# Shaping a nanobody to a bacterial ABM domain protein

The starting design is a 120-residue nanobody modelled against a bacterial ABM domain-containing protein. Structures and binding effects are all predictions; none of these binders has been made or tested.

Target: MILRLWRTRIVLARESEYQRFANERSLPMFRSQSGFLGLYFSGSGEERVVVTVWTSGSAAEALEVSPTYLSTVAAIQEQGFLRPPQSVEVLEIQGTTFPT

Starting design: DVQLVESGGGLVQPGGSLRLSCAASGDISRIIVTGWYRQAPGKQRELVATITRKGTTVYADSVKGRFTISRDNAKNTVYLQMNSLRPEDTAVYYCNAKTFRLNRPTEYYWGQGTLVTVSS

Here is the predicted structure of the unmutated complex.
Amino acid sequence: MILRLWRTRIVLARESEYQRFANERSLPMFRSQSGFLGLYFSGSGEERVVVTVWTSGSAAEALEVSPTYLSTVAAIQEQGFLRPPQSVEVLEIQGTTFPT
Amino acid sequence: DVQLVESGGGLVQPGGSLRLSCAASGDISRIIVTGWYRQAPGKQRELVATITRKGTTVYADSVKGRFTISRDNAKNTVYLQMNSLRPEDTAVYYCNAKTFRLNRPTEYYWGQGTLVTVSS
């Protein structure tokens, strides 16, 4: 399994617009992707992180070239509430555990 | 270690056309998406068009039907054909390449930019 971390800063006064975009555009886009297993929207202050989980490295790579993903990236950048720095990390999940 | 060199910018009248080129060199095997961005004075850099290694294209709404992104694999070059140019297309146009590496940060490479001026 693959963990993908997308990080950005945002204009804090526009936090509700960011979250609305995340829920109404980004989430449906991720749910449409083959190999998508789940996500977390998170952050603190001006920092935001989107954590997504994927079945394989091939699924995570397929996201990066997906037309719906590329369109979503264009749309969120056009909103003007994102601030640098931005980053993506794509990591192998080497273990998991959950309380029972 | 990817180098991108843009060319083809210039001055053109409204309604005119230009073709931009972006030649890639270095460790190009990891490039998964190549694209064009633009930045007008006083504005944020914005996406114009992208093309994937397999030829999938995405365009900003403002350029759909007027601009065409394409690639020549033999030359490792990506083109932006800009038709029906408008004054609002005036900007510095930058080529961008995104690489993919598992267990590494995604890396983005930028060219130096080429100026496009649309003015009578």
């Amino acid at each position: 399994m693959i963990l993908r971390l997308w990080r950005t800063r945002i204009v804090l006064a526009r936090e509700s617009e960011y979250q609305r975009f995340a829920n109404e555009r980004s989430l449906p886009m991720f749910r449409s992707q083959s190999g998508f297993l789940g996500l977390y929207f998170s952050g603190s202050g001006e920092e935001r992180v989107v954590v997504t989980v994927w079945t394989s490295g091939s699924a995570a790579e397929a996201l990066e070239v997906s037309p719906t993903y590329l369109s979503t990236v264009a749309a969120i950048q056009e909103q003007g509430f994102l601030r640098p720095p931005q980053s993506v990390e794509v990591l192998e999940i080497q273990g998991t555990t959950f309380p029972t | 270690d990817v180098q991108l060199v843009e060319s083809g910018g210039g001055l053109v009248q409204p309604g005119g056309s230009l073709r931009l080129s972006c030649a890639a060199s270095g460790d190009i095997s990891r490039i998964i998406v190549t694209g064009w961005y633009r930045q007008a004075p006083g504005k944020q850099r914005e996406l114009v068009a992208t093309i994937t290694r397999k030829g999938t294209t995405v365009y900003a709404d403002s350029v759909k039907g007027r601009f065409t992104i394409s690639r020549d694999n033999a030359k490792n070059t990506v083109y932006l054909q800009m038709n029906s140019l408008r004054p609002e297309d005036t900007a510095v146009y930058y080529c961008n390449a995104k690489t993919f590496r598992l267990n590494r940060p995604t890396e983005y490479y930028w060219g130096q930019g080429t100026l496009v001026t649309v003015s009578s």

Residues are numbered sequentially, without an antibody numbering scheme. The binder's CDR1 and CDR2 loops rest on a helical face of the target, while CDR3 reaches from the helices to a strand, forming backbone hydrogen bonds with target Val88 and Val90. Each mutant is compared with the working design, the best so far. All substitutions are in the binder.

## Phenylalanine 100 to arginine, threonine 106 to serine

Phe100 packs against target Ala60, Glu61, Glu64 and Val90, and Thr106 against Val88. This mutant shows greatly reduced predicted binding and has no reliable pose. Although glutamates lie nearby, arginine may be a poor substitute for a flat, nonpolar ring.

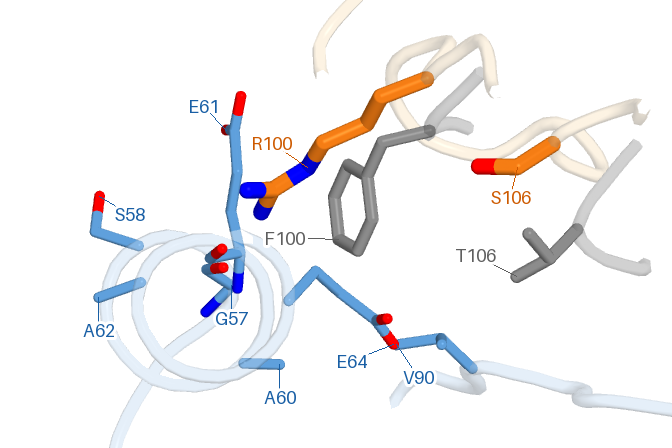
Arg100 and Ser106 overlaid on the earlier pose near target Glu61, Glu64 and Val90, with old side chains gray, new ones orange and target residues blue. Throughout, dashed lines are the polar contacts of just the one model drawn; the text counts only contacts that most of the models share.

## Isoleucine 32 to proline, threonine 56 to aspartate

Ile32 lies against target Glu64 and Val65, and Thr56 against Pro67. The modelled complex seems more loosely bound, and its arrangement is uncertain. Proline may distort CDR1, or aspartate may sit badly against a nonpolar ring.

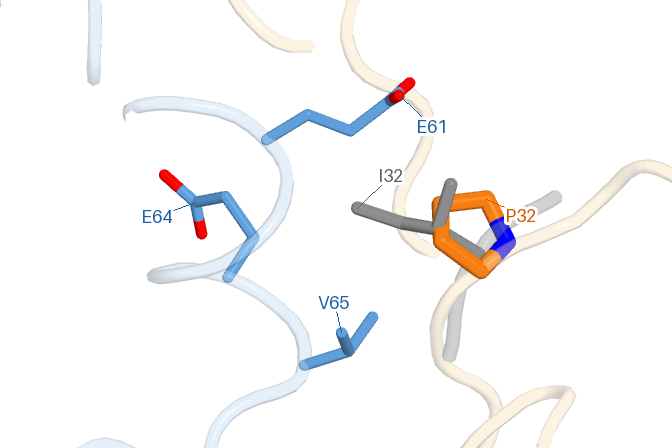
Isoleucine 32 to proline, near target Glu61, Glu64 and Val65.

## Isoleucine 32 to threonine, arginine 53 to asparagine, phenylalanine 100 to leucine, asparagine 103 to tyrosine

Ile32 and Phe100 flank target Glu64, Arg53 grazes Glu61, and Asn103 hydrogen-bonds to Val90 and Glu92. Predicted contact with the target weakens sharply. No dependable pose emerges, and the damage cannot be assigned to one substitution.

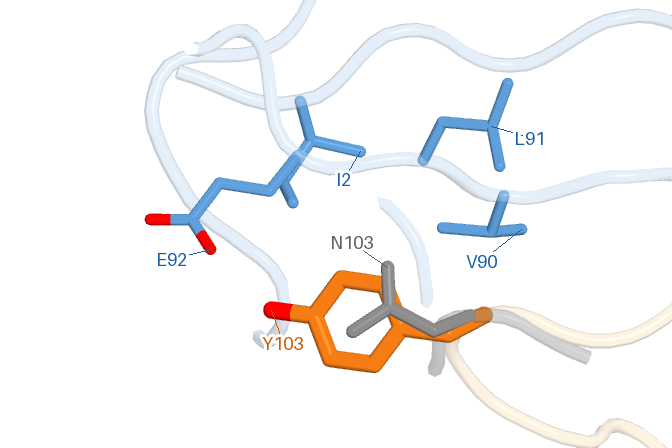
Asparagine 103 to tyrosine, near target Val90, Leu91 and Glu92.

## Isoleucine 32 to leucine, threonine 106 to aspartate

Ile32 meets the target's helical face, and Thr106 pairs with strand residue Val88. The mutant is predicted to underperform the working design, and its placement is unresolved. Aspartate may be unwelcome near target Glu64, though leucine's different shape could also matter.

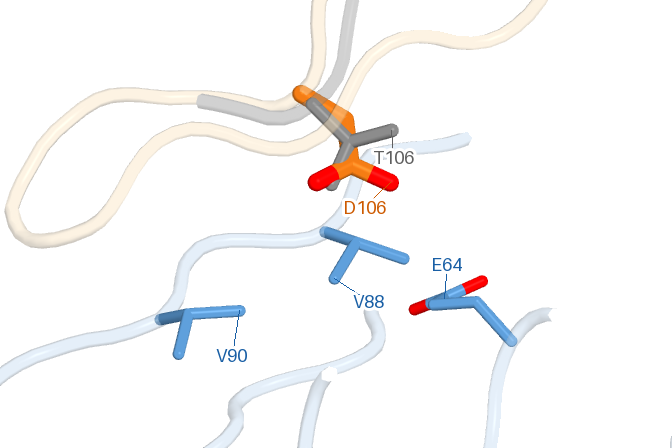
Threonine 106 to aspartate, near target Glu64, Val88 and Val90.

## Threonine 52 to phenylalanine, arginine 104 to lysine

Thr52 packs against target Val65, while Arg104 only brushes Glu89 and Val90. The computed interaction is strongly disfavoured, with no trustworthy pose. Since lysine preserves the charge, crowding by the new ring is the likelier cause.

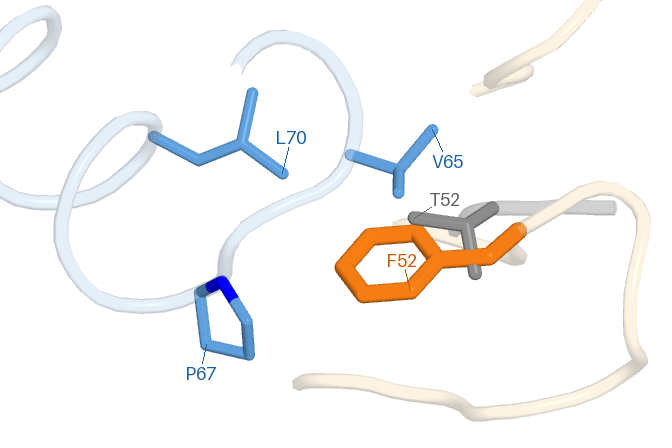
Threonine 52 to phenylalanine, near target Val65, Pro67 and Leu70.

## Threonine 52 to lysine, phenylalanine 100 to isoleucine, leucine 102 to glutamine, tyrosine 108 to glutamate

Thr52 touches target Val65, Phe100 spans helix and strand, Leu102 meets Ile2, Val90 and Glu92, and Tyr108 skims Val88. Predicted binding is much reduced, and the binder cannot be placed reliably. Disturbing several nonpolar contacts at once may be responsible.

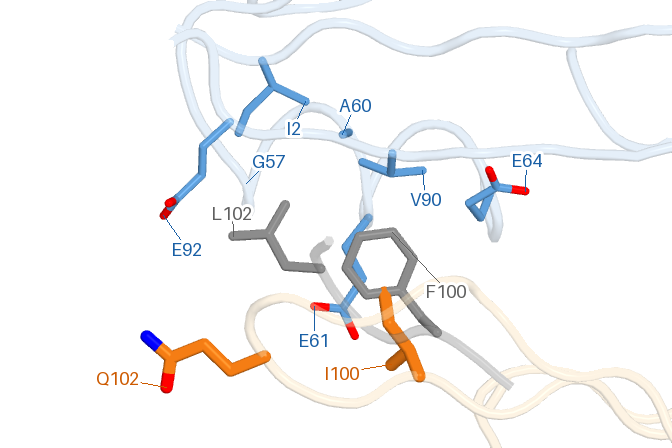
Ile100 and Gln102 overlaid on the earlier pose near target Ile2, Glu64 and Val90.

## Arginine 53 to serine, leucine 102 to tyrosine, asparagine 103 to serine, proline 105 to methionine

Leu102 and Asn103 engage target Val90 and Glu92, whereas Arg53 and Pro105 make only glancing contacts. The modelled complex seems far more loosely bound and lacks a settled pose. Tyrosine may be too bulky, and serine too short to reach Glu92.

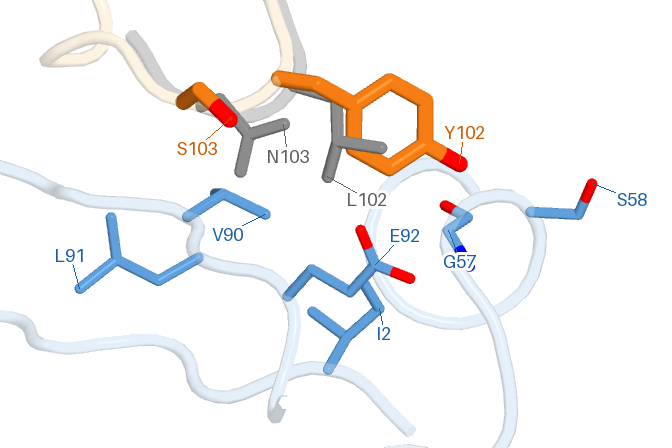
Tyr102 and Ser103 near target Ile2, Val90 and Glu92.

## Threonine 56 to valine

Thr56 rests on target Pro67. Contact with the target is predicted to strengthen. Valine keeps this contact while exchanging a hydroxyl for a methyl, which probably suits proline's nonpolar ring. Elsewhere, binder Leu102 shifts from target Ile2 and Glu92 to Gly57. Val56 enters the working design.

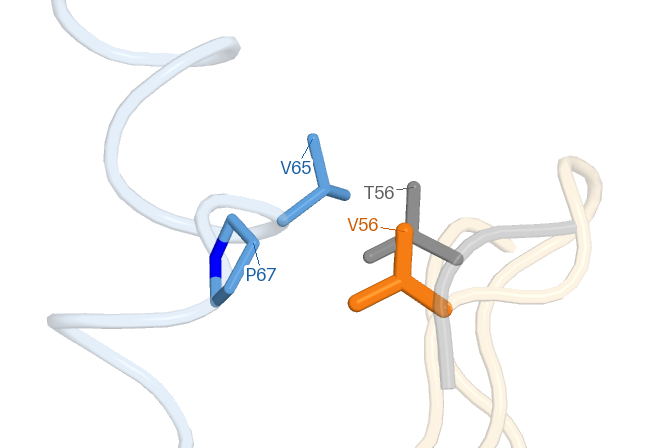
Threonine 56 to valine, near target Val65 and Pro67.

## Tyrosine 59 to histidine, lysine 98 to arginine, asparagine 103 to aspartate, proline 105 to tyrosine

Lys98 forms a salt bridge with target Glu64, and Asn103 bonds to Val90 and Glu92. Pro105 grazes the strand, and Tyr59 has no lasting contact. The mutant falls short of the working design in prediction. Tyr105 gains packing on target Ser87 and Glu89, but Arg98 loses the salt bridge and Asp103 the hydrogen bonds. Those losses probably dominate, with aspartate perhaps repelled by Glu92.

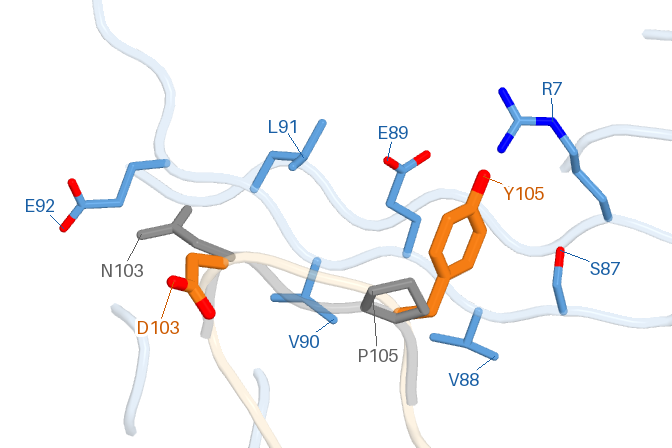
Asp103 and Tyr105 along target Ser87 to Glu92.

## Threonine 50 to tryptophan, tyrosine 59 to leucine

Thr50 scarcely reaches target Leu70, and Tyr59 stays off the interface. The computed interaction is more favourable. Trp50 packs against target Leu70 and Val73, while binder Val33 loses its own contact with Leu70. The large ring plausibly covers exposed hydrophobic surface. Leu59 makes no steady contact, though an indirect contribution remains possible. Both substitutions are carried forward.

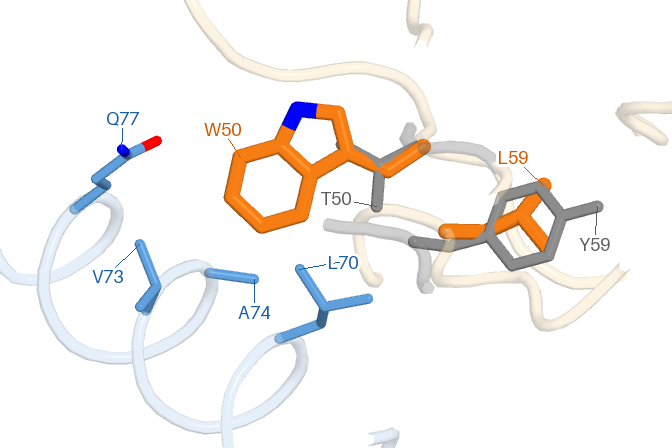
Trp50 and Leu59, with target Leu70, Val73, Ala74 and Gln77.

## Isoleucine 32 to valine, proline 105 to tyrosine

Ile32 packs against target Glu64 and Val65, and Pro105 brushes Val88 and Glu89. Predicted binding is essentially unchanged. Val32 touches the helix only lightly, while Tyr105 packs on target Ser87 and Glu89 and hydrogen-bonds to the latter. Binder Arg104 adds a backbone bond to Val90. These effects may cancel, or each may be small. Neither substitution is kept.

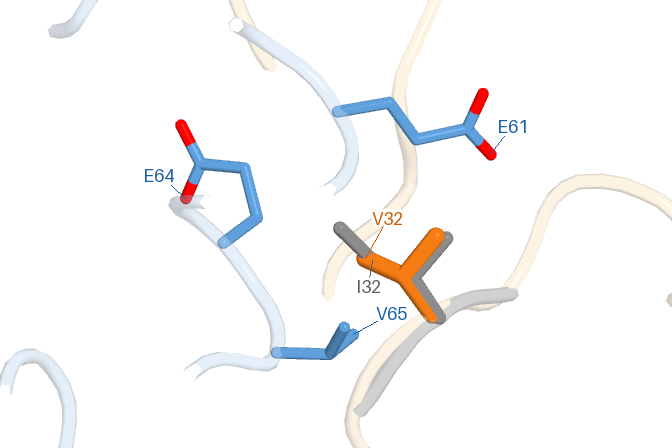
Isoleucine 32 to valine, near target Glu61, Glu64 and Val65.

## Proline 105 to tyrosine

Pro105, at the fringe of the target strand, is now replaced alone. The modelled complex seems about as tightly bound. Tyr105 again packs on target Ser87 and Glu89, and binder Arg104 bonds to Val90. Extra contacts thus need not improve a prediction, and the previous mutant's Val32 evidently costs little. The working design stands.

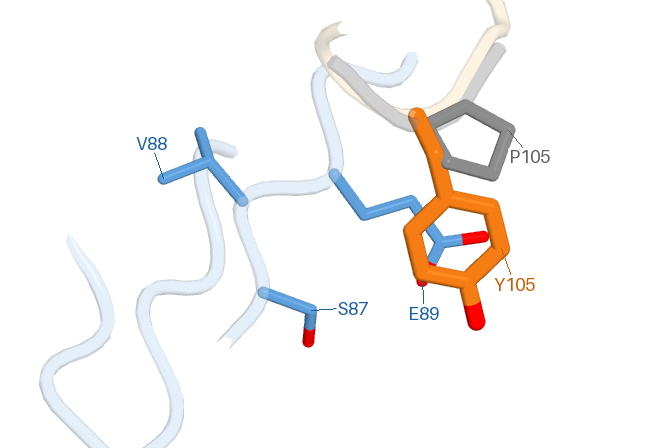
Proline 105 to tyrosine, near target Ser87, Val88 and Glu89.

## Isoleucine 32 to serine, phenylalanine 100 to tyrosine, arginine 104 to glutamine, tyrosine 108 to asparagine

Ile32 and Phe100 pack around target Glu64, while Arg104 and Tyr108 skim the strand. Predicted contact weakens greatly. Tyr100 hydrogen-bonds to the backbone of target Gly57 but leaves Ala60, Ser32 makes only slight contact, and binder Lys98 loses its salt bridge. The added hydroxyl may displace the ring and unsettle CDR3, although the other substitutions could share the blame.

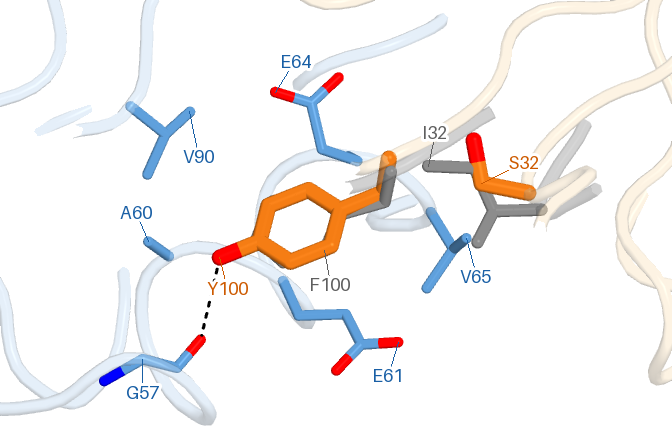
Tyr100 and Ser32 near target Gly57, Glu61, Glu64 and Val65.

## Isoleucine 32 to valine, leucine 102 to isoleucine, proline 105 to tyrosine, threonine 106 to alanine

Ile32 contacts target Glu64 and Val65, Leu102 rests on Gly57, Pro105 grazes the strand, and Thr106 holds Val88. The mutant is predicted to outperform the working design. Ile102 packs against target Ile2 and Glu92, Tyr105 engages Ser87 and Glu89, and Ala106 gives up packing on Val88 but retains the backbone bond. Binder Trp50 and Val58 gain contacts with Gln77 and Ser71 respectively, although Lys98 approaches the like-charged target Arg4.

Because Val32 and Tyr105 were neutral together, the gain probably involves Ile102, Ala106 or both, perhaps through better seating of CDR3. All four are carried forward.

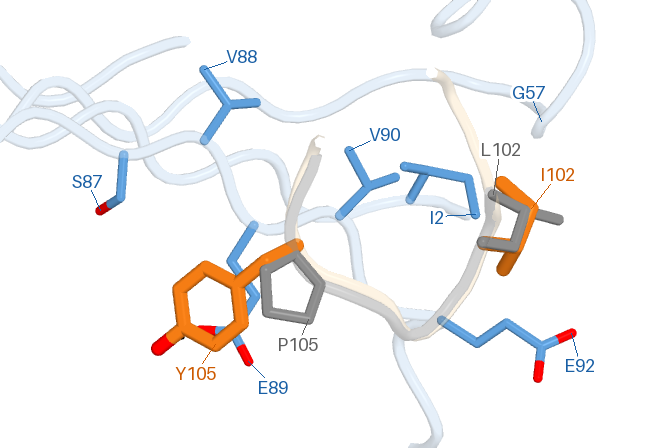
Ile102 and Tyr105 near target Ile2, Ser87, Glu89 and Glu92.

## Isoleucine 102 to phenylalanine, asparagine 103 to serine

Ile102 packs on target Ile2 and Glu92, and Asn103 bonds to Val90 and Glu92. The computed interaction is heavily disfavoured. Phe102 meets Ile2, Gly57 and Val90, and Ser103 keeps only the backbone bond to Val90. Both lose Glu92, and binder Trp50 and Val58 shed helical contacts, suggesting that the whole nanobody shifts.

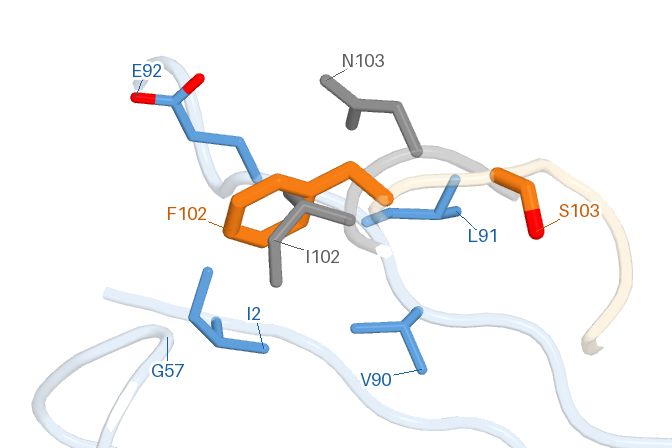
Phe102 and Ser103 near target Ile2, Gly57, Val90 and Glu92.

## Lysine 98 to leucine, asparagine 103 to isoleucine, tyrosine 105 to arginine, tyrosine 108 to aspartate

Lys98 pairs with target Glu64, Asn103 with Val90 and Glu92, and Tyr105 with Glu89, while Tyr108 brushes Val88. Predicted binding drops steeply, leaving no credible pose. Nonpolar side chains at 98 and 103 cannot supply the salt bridge and side-chain hydrogen bonds, which may explain the loss.

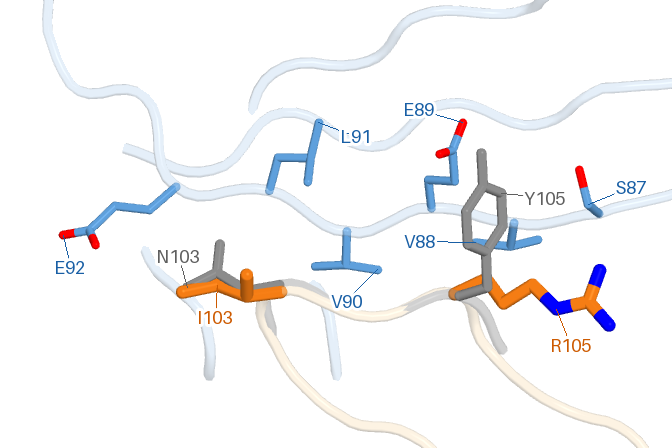
Ile103 and Arg105 along target Ser87 to Glu92.

## The final design and the target's preferences

The best design carries Val32, Trp50, Val56, Leu59, Ile102, Tyr105 and Ala106. It is predicted to bind far better than the starting design, with a confidently modelled interface.

Final design: DVQLVESGGGLVQPGGSLRLSCAASGDISRIVVTGWYRQAPGKQRELVAWITRKGVTVLADSVKGRFTISRDNAKNTVYLQMNSLRPEDTAVYYCNAKTFRINRYAEYYWGQGTLVTVSS

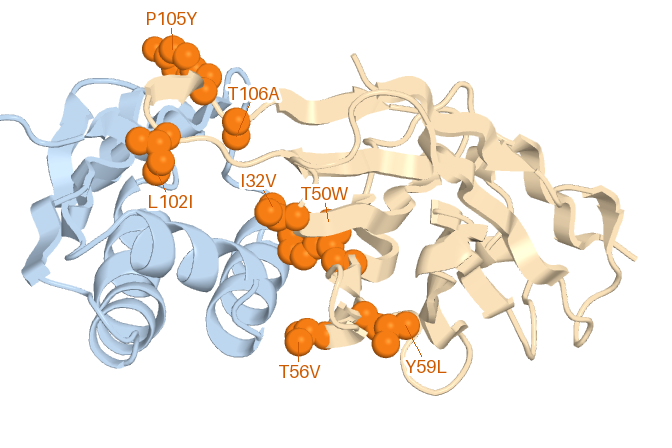
The final complex, with target pale blue, binder pale orange and substituted side chains as orange spheres.

On the helical face, the predictions favor nonpolar side chains sized to the site: binder Trp50 over target Leu70, Val73, Ala74 and Gln77, Val56 on Pro67, and Val58 on Leu70 and Ser71. Compact Thr52 appears to suit target Val65, and position 32 accepts isoleucine or valine.

In CDR3, they favor Lys98 opposite target Glu64, Phe100 between helix and strand, an aliphatic residue at 102, and Asn103 bonding to Glu92. Backbone pairing with target Val88 and Val90 persists with a small alanine at 106, while tyrosine at 105 is optional.

They disfavor mutants that replace Lys98, Phe100 or Asn103, enlarge position 52, put an aromatic ring at 102, or add acidic side chains facing this glutamate-rich surface. Each of those changes comes with other substitutions, so its individual cost remains an inference.